Engineer: The target is translation initiation factor IF-3 from Bacillales.

Target sequence: MNEAIQSKVVRLVSDSGQQVLPTAQALNMAIEMGLDLVQINESDPPVCKILDSGKYKFELQKKEKQNKQNQKIIVTKEIRLSITIDENDFQTKVKSAITFLTKGYHVKVSVRFRGREITHSKIGEELLAHFCQEVSHLVNSKTEAILQGRVLSILLKP

Starting minibinder sequence: SDRDELLAIMAALALGNQDEENLRRFAAFYLIYRDDPDSEIYRLIMEFPEEYDWYFEGNTLYVVDQ

Here is the predicted structure of the unmutated complex.
């Protein structure tokens, strides 16, 4: 940036086009505009722009965070079961879990208890166990069933 | 722009196009912009209609299968 630019010549890119000129001249142009001379790449001559370096650094940091987050982001599909789920709907949910696990998604399977259903949490545990049995051949690891409020859940990993 | 990209992703999700790339990209916007809660991007994410039944917990996007 500015005086730290080591090349004697730069390729200055602007709205009006680009030109190759001495670094000192490009720096003077930035000073006259009240902005910064910022080196964009390591080409020969290096590409530079005259811009607000603070805004540029912010946007560069944001883009770098975005790239790192894309690489580390886990998307988990959640399948919700009613305690009163019928067999047809249960098998439909199993088919969905098979699809998601085959694609490599983590799958959270949950049961929400409504009203007095919470007094029969054993039925929910049995429902989850039955669900896990149906997909067990696609699961390399699973968590223990965890009750948080009225929601009992497990996490399945392919 | 980030706004235009987010709106396109949200439109695709609203149409049921929940492919992995769109879901990962949506989650990336949340993880970046949760640090800038006054931004238009963050407000758009938080105002996204509940009918698209998803939520964040930590760094994980949960998408509820209907």
């Amino acid at each position: 940036m500015n005086e730290a630019i080591q090349s004697k010549v730069v390729r200055l890119v602007s709205d009006s086009g680009q030109q190759v000129l001495p670094t000192a001249q490009a720096l003077n142009m930035a000073i006259e505009m009240g902005l910064d001379l910022v080196q964009i790449n390591e080409s020969d001559p290096p590409v530079c722009k005259i811009l607000d370096s603070g805004k540029y650094k912010f946007e560069l940091q944001k883009k770098e965070k975005q790239n790192k987050q894309n690489q580390k982001i886990i998307v988990t599909k959640e399948i919700r079961l009613s305690i009163t789920i019928d067999e047809n709907d249960f098998q439909t949910k199993v088919k969905s879990a098979i699809t998601f696990l085959t694609k490599g998604y983590h799958v959270k399977v949950s049961v929400r208890f409504r009203g007095r259903e919470i007094t029969h949490s054993k039925i929910g545990e049995e429902l989850l166990a039955h669900f896990c049995q149906e997909v067990s051949h696609l699961v390399n690891s699973k968590t223990e069933a965890i009750l948080q409020g009225r929601v009992l859940s497990i996490l399945l990993k392919p | 722009s980030d706004r235009d990209e987010l709106l396109a992703i949200m439109a695709a999700l609203a149409l049921g196009n929940q492919d992995e790339e769109n879901l990962r990209r949506f989650a990336a916007f949340y993880l970046i912009y949760r640090d800038d809660p006054d931004s238009e991007i963050y407000r758009l994410i938080m105002e996204f209609p509940e009918e698209y039944d998803w939520y964040f917990e930590g760094n994980t996007l949960y998408v509820v299968d209907q």

Analyst: All structures and binding outcomes discussed here are computer predictions, not measurements.

Engineer: The first variant changes binder Arg25 to Asn and Leu61 to His. What happens?

Analyst: Arg25, in helix 2, has no stable target contact. Leu61, in strand 2, forms backbone hydrogen bonds with target Ile74 and Thr76 and rests against Val75. Computed binding goes down sharply, and the starting design remains the incumbent, the best so far. The variant cannot be placed reliably on the target. Polar histidine may suit that hydrophobic spot poorly, though either mutation could contribute.

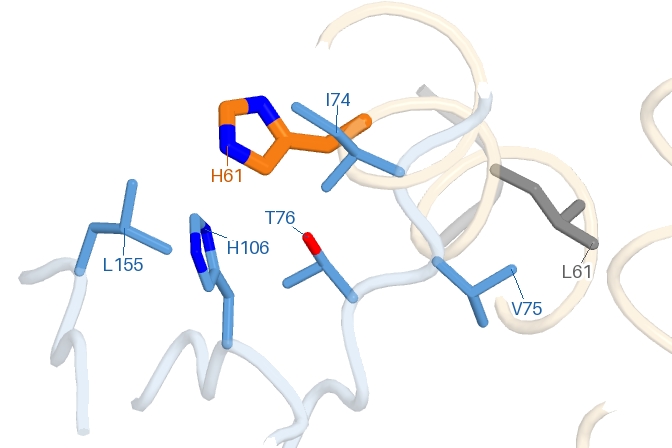
Binder Leu61 to His near target Ile74, Val75 and Thr76, with the old side chain gray, the new one orange and target residues blue. Only one of the repeated predictions is pictured each time, with dashes for its possible hydrogen bonds; the text goes by what most predictions agree on, which may be fewer bonds.

Engineer: What about binder Glu20 to Leu with Tyr62 to Val?

Analyst: Glu20, in helix 2, lies against target Tyr105, and Tyr62, in strand 2, against target Thr76 and Lys108. Predicted affinity increases greatly, and both mutations are carried forward. Leu20 touches target Val75 as well as Tyr105, with a backbone hydrogen bond to the latter, while Val62 keeps only target Thr76. Binder Gln18 and Leu23 also gain contact with that tyrosine. Leucine plausibly completes a hydrophobic cluster where a charge fits poorly, but its contribution is not isolated.

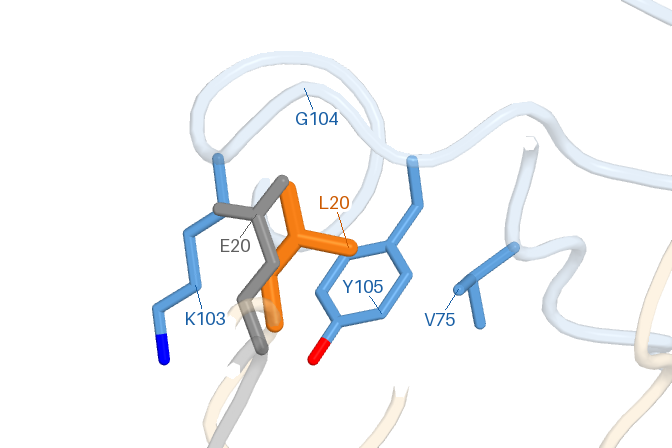
Binder Glu20 to Leu beside target Val75, Gly104 and Tyr105.

Engineer: How do binder Asp19 to Thr and Trp54 to Met fare?

Analyst: Asp19, in a loop, grazes target Tyr105, while Trp54, in strand 1, has no lasting target contact. The variant scores above the incumbent and replaces it. Neither new side chain adds a contact. Elsewhere, binder Val63 now meets target Lys77, which loses its hydrogen bond to binder Gln18. These shifts do not clearly explain the gain.

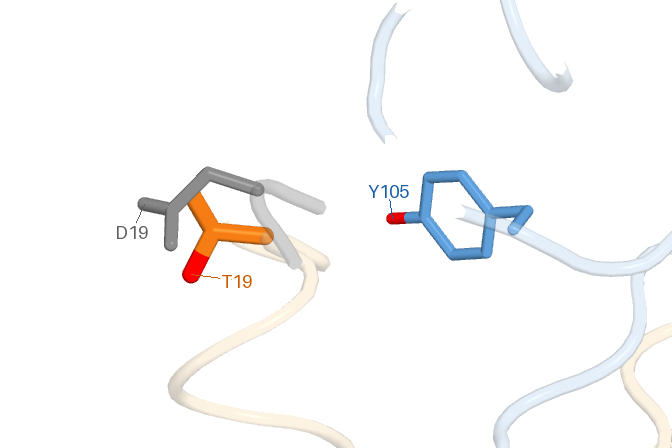
Binder Asp19 to Thr next to target Tyr105.

Engineer: Suppose the binder takes Arg24 to Tyr and Leu61 to Pro.

Analyst: Arg24, in helix 2, leans on target Ile73 and hydrogen bonds to its backbone. Leu61 pairs backbone to backbone with target Thr76. Predicted affinity decreases steeply, so the incumbent stays. No dependable bound arrangement emerges. Proline lacks a backbone amide hydrogen and probably disrupts strand pairing, and losing the arginine may add to the cost.

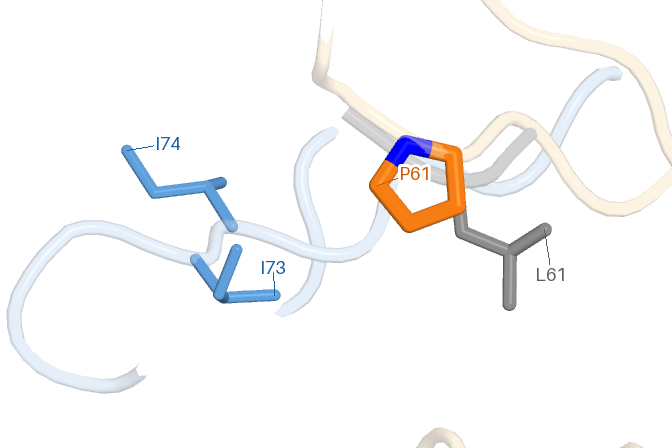
Binder Leu61 to Pro near target Ile73 and Ile74.

Engineer: And binder Tyr55 to Arg with Val62 to Phe?

Analyst: Tyr55, in strand 1, hydrogen bonds to target Glu78 and Lys108, and Val62 touches target Thr76. This variant scores far below the incumbent. Arg55 forms a salt bridge with target Glu78 but sits near the target's positive Arg80 and Lys108. Phe62 contacts target Thr76 and Lys108, and binder Glu57 loses its salt bridge to that lysine. Charge repulsion plausibly outweighs the new ion pair.

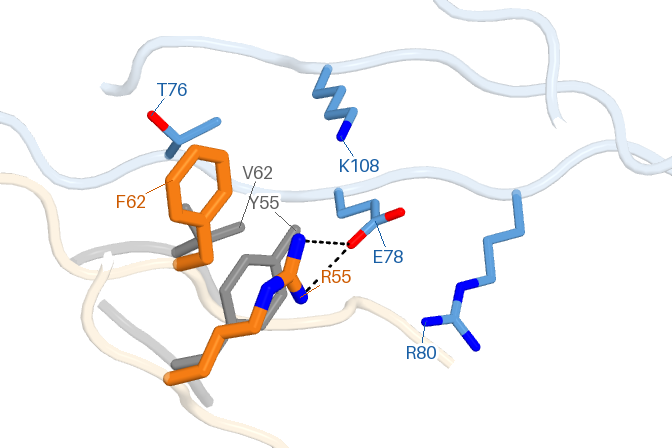
Binder Tyr55 to Arg and Val62 to Phe with target Thr76, Glu78, Arg80 and Lys108.

Engineer: What comes of Leu23 to Arg and Arg24 to Ala, both in binder helix 2?

Analyst: Leu23 nestles against target Val75 and Tyr105, while Arg24 holds target Ile73 by packing and a hydrogen bond. Computed binding goes down a long way, and the binder's position becomes uncertain. The pair likely puts a charge into a hydrophobic cluster while removing a neighboring anchor.

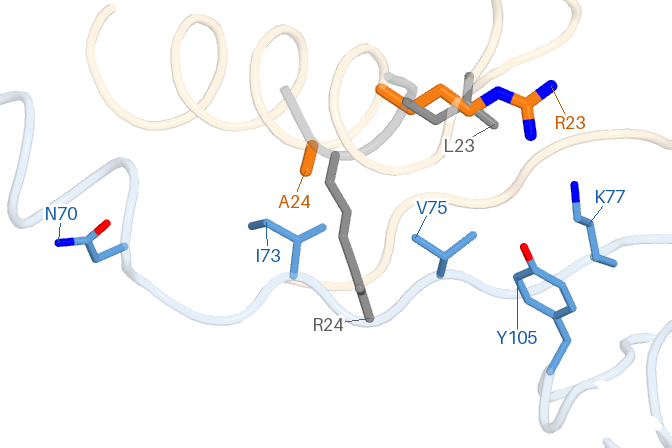
Binder Leu23 to Arg and Arg24 to Ala near target Ile73, Val75 and Tyr105.

Engineer: How about binder Leu20 to Ala and Asp65 to Lys?

Analyst: Leu20 covers target Val75, Gly104 and Tyr105. Asp65, in the loop after strand 2, pairs its backbone with target Glu78 and touches target Phe100. There is a large decrease in predicted affinity, with no trustworthy complex to inspect. Alanine is probably too small for the patch, and lysine may be unwelcome on this lysine-rich surface.

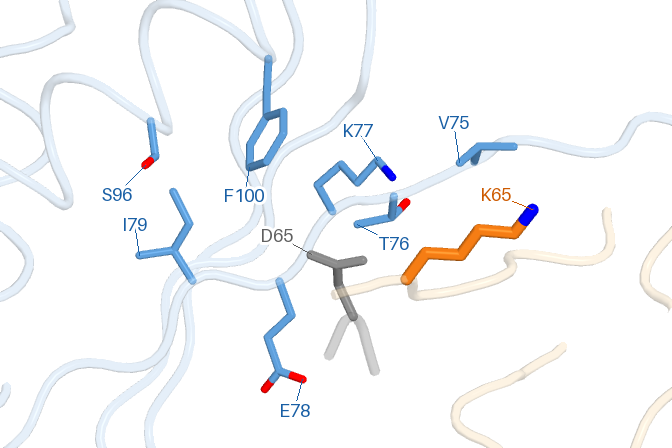
Binder Asp65 to Lys near target Lys77, Glu78, Ser96 and Phe100.

Engineer: What do Ala28 to Ile and Phe29 to Ile do in binder helix 2?

Analyst: Both original residues brush target Gln66, and Ala28 also skims target Asn70 and Ile73. Computed binding is about unchanged, so neither mutation is kept. Ile28 reaches target Lys65, Lys68, Gln69 and Ile73, while Ile29 has no regular partner. Binder Arg24 and Leu31 lose their packing against target Ile73, so the new contacts may merely replace old ones.

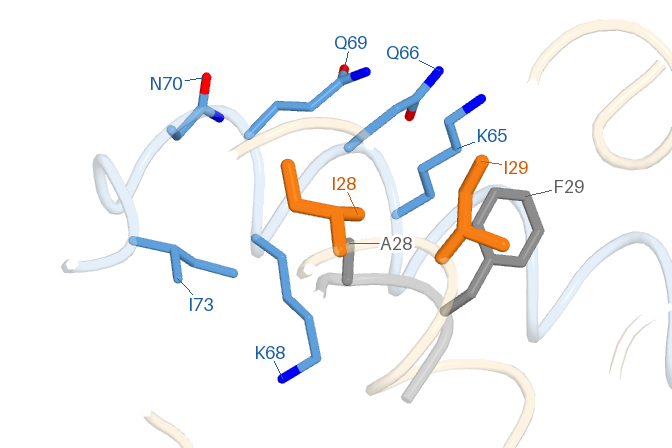
Binder Ala28 to Ile and Phe29 to Ile with target Lys65, Gln66, Gln69 and Ile73.

Engineer: Next is binder Leu20 to Asp with Val62 to Tyr.

Analyst: Leu20 sits on target Val75, Gly104 and Tyr105, and Val62 on target Thr76. The variant scores below the incumbent. Asp20 retains only target Tyr105, which binder Leu23 no longer contacts. Tyr62 reaches target Lys108 again, while the salt bridge from binder Glu57 disappears. A short, charged side chain at position 20 probably loosens the hydrophobic cluster.

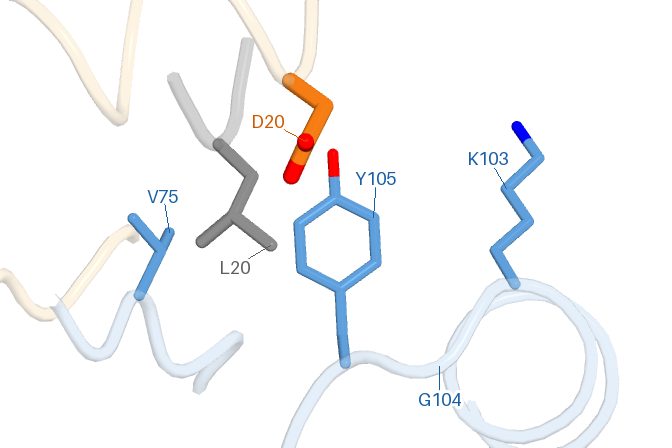
Binder Leu20 to Asp beside target Val75, Gly104 and Tyr105.

Engineer: What if the binder has Leu31 to Phe and Val63 to Phe?

Analyst: Leu31, in helix 2, touches target Ile73. Val63, in strand 2, makes backbone hydrogen bonds with target Thr76 and Glu78 and lies against Lys77. Computed binding goes down heavily. Phe31 only grazes target Ile73, while Phe63 keeps the valine's contacts. The contacts hardly explain so large a drop, though the added bulk may strain the fit.

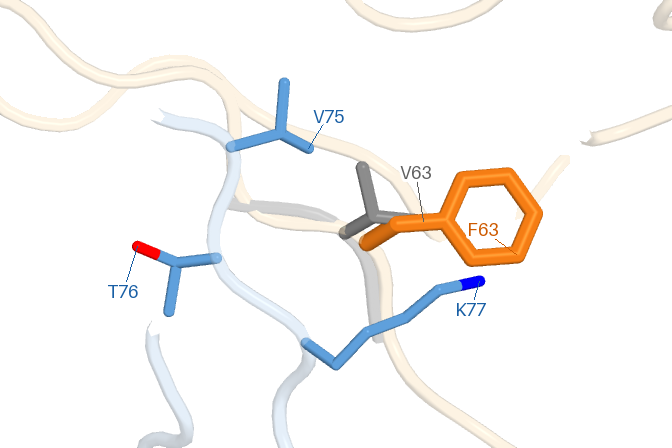
Binder Val63 to Phe alongside target Val75, Thr76 and Lys77.

Engineer: And binder Leu31 to Lys together with Asp65 to Val?

Analyst: Leu31 meets target Ile73, and Asp65 engages the backbone of target Glu78 as well as Phe100. The result scores far below the incumbent and has no reliable docking position. The pair removes a negative charge and adds a positive one, which may be unfavorable against such a basic surface.

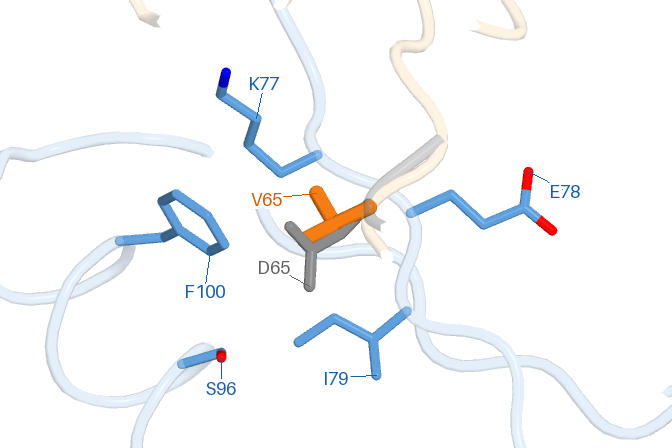
Binder Asp65 to Val near target Glu78, Ser96 and Phe100.

Engineer: Two binder mutations recur in a new pairing, Leu31 to Phe and Val62 to Phe. What follows?

Analyst: The old residues contact target Ile73 and Thr76, respectively. Predicted affinity holds roughly level, and the incumbent stays. Both rings preserve those contacts, and Phe62 adds target Lys108, although binder Glu57 loses its salt bridge there. Since these mutations are tolerated together, their earlier partners, Tyr55 to Arg and Val63 to Phe, are the likelier causes of those large losses.

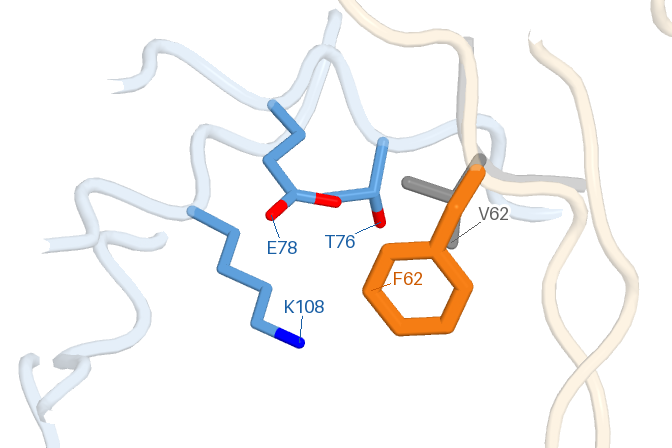
Binder Val62 to Phe with target Thr76, Glu78 and Lys108.

Engineer: What about binder Met10 to Ile and Pro49 to Leu?

Analyst: Met10 is in helix 1 and Pro49 in helix 3, and neither consistently touches the target. Computed binding goes up, making this the new incumbent. The replacements also stay off the interface, but binder Leu61 regains its backbone hydrogen bond with target Ile74. The benefit may come through the binder's own fold, since leucine generally suits a helix better than proline, but neither mutation can be credited alone.

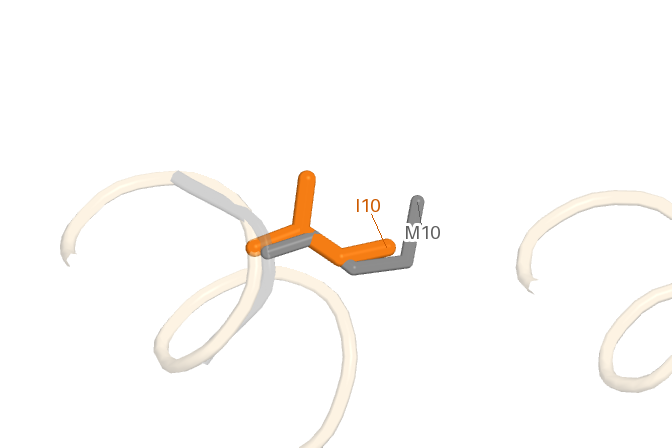
Binder Met10 to Ile, with no target residue near enough to show.

Engineer: How does the binder respond to Ala28 to Arg and Glu47 to Arg?

Analyst: Ala28 lightly touches target Asn70 and Ile73, while Glu47, in helix 3, has no settled target contact. The variant scores about even with the incumbent and is not adopted. Arg28 rests on target Ile73, and Arg47 stays clear. Binder Asp2 gains a salt bridge with target Lys62, but binder Arg24 approaches the like charge of target Lys72, so the effects may cancel.

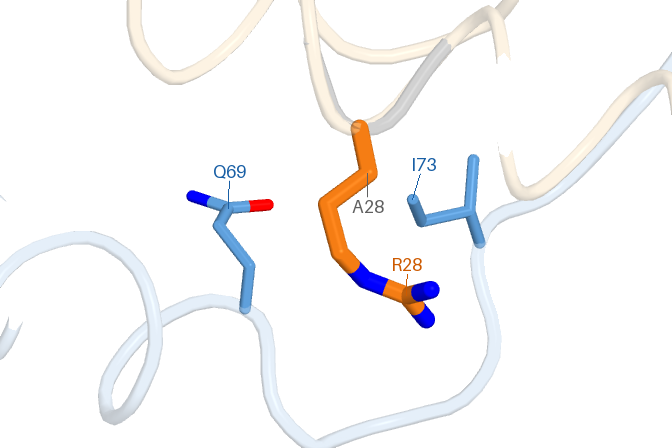
Binder Ala28 to Arg near target Gln69 and Ile73.

Engineer: What happens with binder Leu20 to Asp and Tyr42 to Phe?

Analyst: Leu20 still covers target Val75, Gly104 and Tyr105, and Tyr42, in helix 3, lacks a regular target partner. Predicted affinity decreases sharply. Asp20 scarcely reaches target Tyr105, binder Leu23 loses that tyrosine, and binder Val62 loses target Thr76. Both variants carrying Asp20 lose ground, which supports the inference that this position needs a hydrophobic side chain.

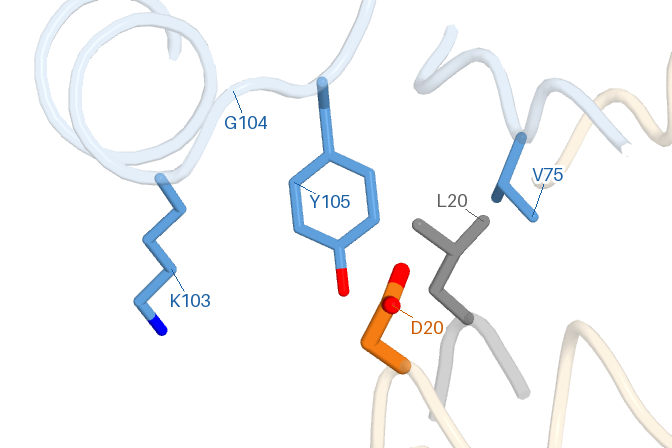
Binder Leu20 to Asp with target Val75, Lys103, Gly104 and Tyr105.

Engineer: And binder Asn17 to Glu with Ala28 to Arg?

Analyst: Asn17, in a loop, makes no persistent target contact, and Ala28 skims target Asn70 and Ile73. Computed binding hardly moves, leaving the incumbent in place. Glu17 finds no partner, and Arg28 only brushes target Gln69 and Ile73. Position 28 seems to be a tolerant spot at the interface's edge.

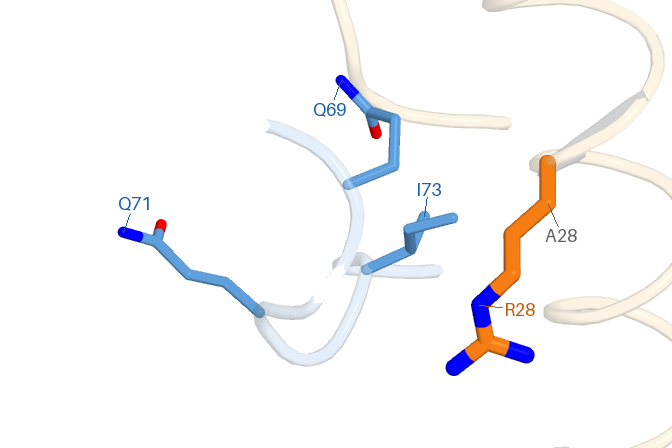
Binder Ala28 to Arg beside target Gln69, Gln71 and Ile73.

Engineer: What is the effect of binder Arg24 to Val and Leu31 to Gln?

Analyst: Arg24 now lies along target Asn70, Gln71 and Ile73, hydrogen bonding to the backbones of Gln71 and Ile73. Leu31 also touches target Ile73. Predicted affinity decreases. Val24 keeps contact with that isoleucine but has no side-chain donor, and Gln31 barely reaches it. New salt bridges, from binder Asp2 to target Lys62 and binder Asp35 to target Lys65, apparently do not make up for the lost grip.

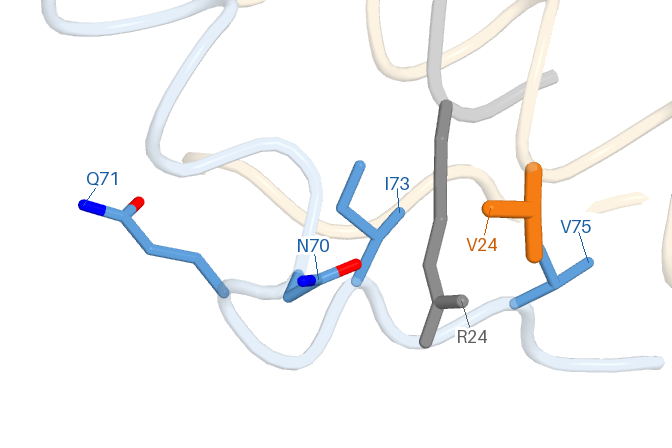
Binder Arg24 to Val near target Asn70, Gln71 and Ile73.

Engineer: How about binder Arg24 to His with Val64 to Leu?

Analyst: Arg24 has those same contacts, and Val64, in strand 2, sits against target Glu78 and Arg80. This variant scores far below the incumbent. His24 touches target Asn70 and Ile73 but hydrogen bonds only to the Asn70 backbone. Leu64 keeps the valine's partners, while binder Val62 loses target Thr76. Histidine may be too short to reproduce arginine's bonds, though the leucine could share responsibility.

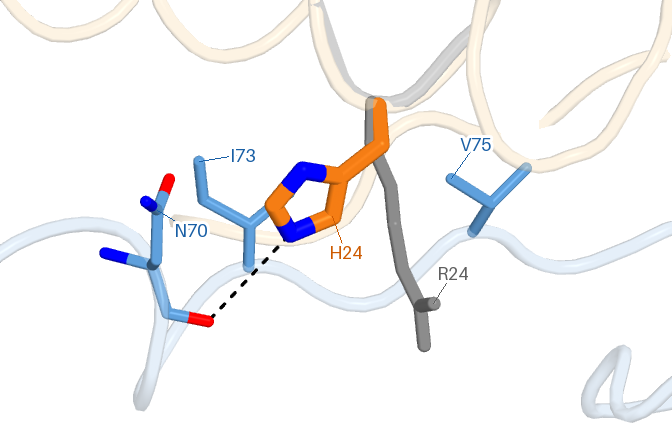
Binder Arg24 to His with target Asn70, Ile73 and Val75.

Engineer: What do binder Arg25 to Val and Asp53 to Ser give?

Analyst: Arg25 grazes target Asn70, and Asp53, in a loop, grazes target Arg80. Predicted affinity is essentially the same, so the incumbent stands. Val25 keeps the faint contact and Ser53 has no steady one, suggesting that neither position contributes much.

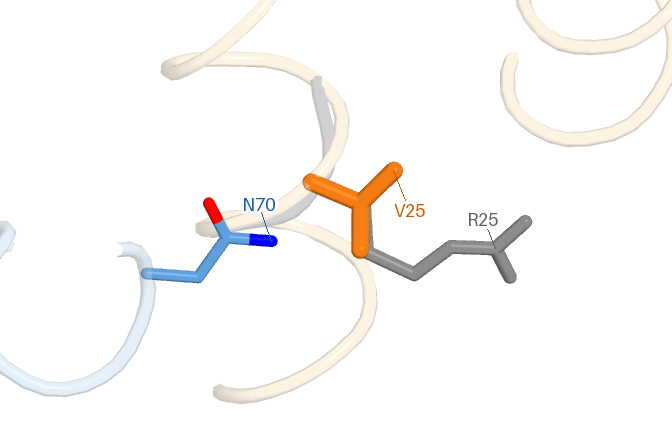
Binder Arg25 to Val next to target Asn70.

Engineer: Which design comes out best overall?

Analyst: It is the binder carrying Met10 to Ile, Asp19 to Thr, Glu20 to Leu, Pro49 to Leu, Trp54 to Met and Tyr62 to Val. Its computed binding is far above that of the starting design, and its interface is predicted with confidence.

Final sequence: SDRDELLAIIAALALGNQTLENLRRFAAFYLIYRDDPDSEIYRLIMEFLEEYDMYFEGNTLVVVDQ

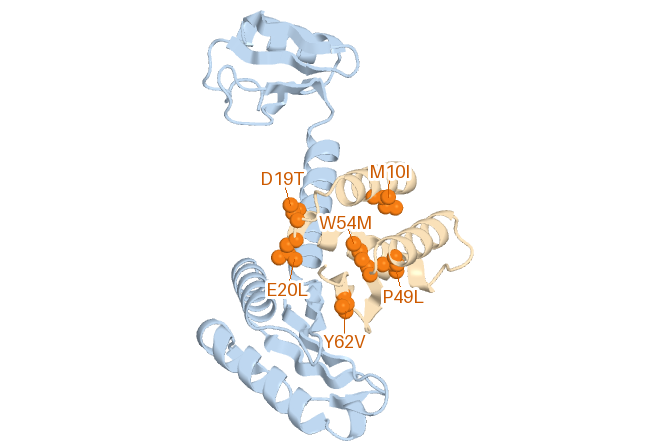
The whole final complex, with the target pale blue, the binder pale orange and side chains that differ from the start as orange spheres.

Engineer: So what does this target want from a binder?

Analyst: The predictions favor a binder strand whose backbone, at Leu61, Val63 and the adjoining Asp65, pairs with target Ile74, Thr76 and Glu78. Beside it, they favor hydrophobic side chains such as leucine at binder positions 20 and 23, covering target Val75 and Tyr105. Binder position 24 does best with arginine, a long donor that reaches the backbone of target Gln71 and Ile73, and position 31 with a nonpolar residue against that isoleucine. Binder Tyr55 offers a neutral hydrogen-bonding group to target Glu78 and Lys108, with binder Glu57 supplying a complementary charge for the lysine.

They disfavor charge at binder positions 20 and 23, proline or histidine at 61, a bulky ring at 63, a positive charge at 55, and replacing Arg24 or Asp65, although all these lessons are inferred from paired mutations. Binder position 28 tolerates larger residues without benefit, and position 62 appears to accept phenylalanine. Positions away from the interface also deserve attention, since predicted affinity can increase through mutations that never touch the target.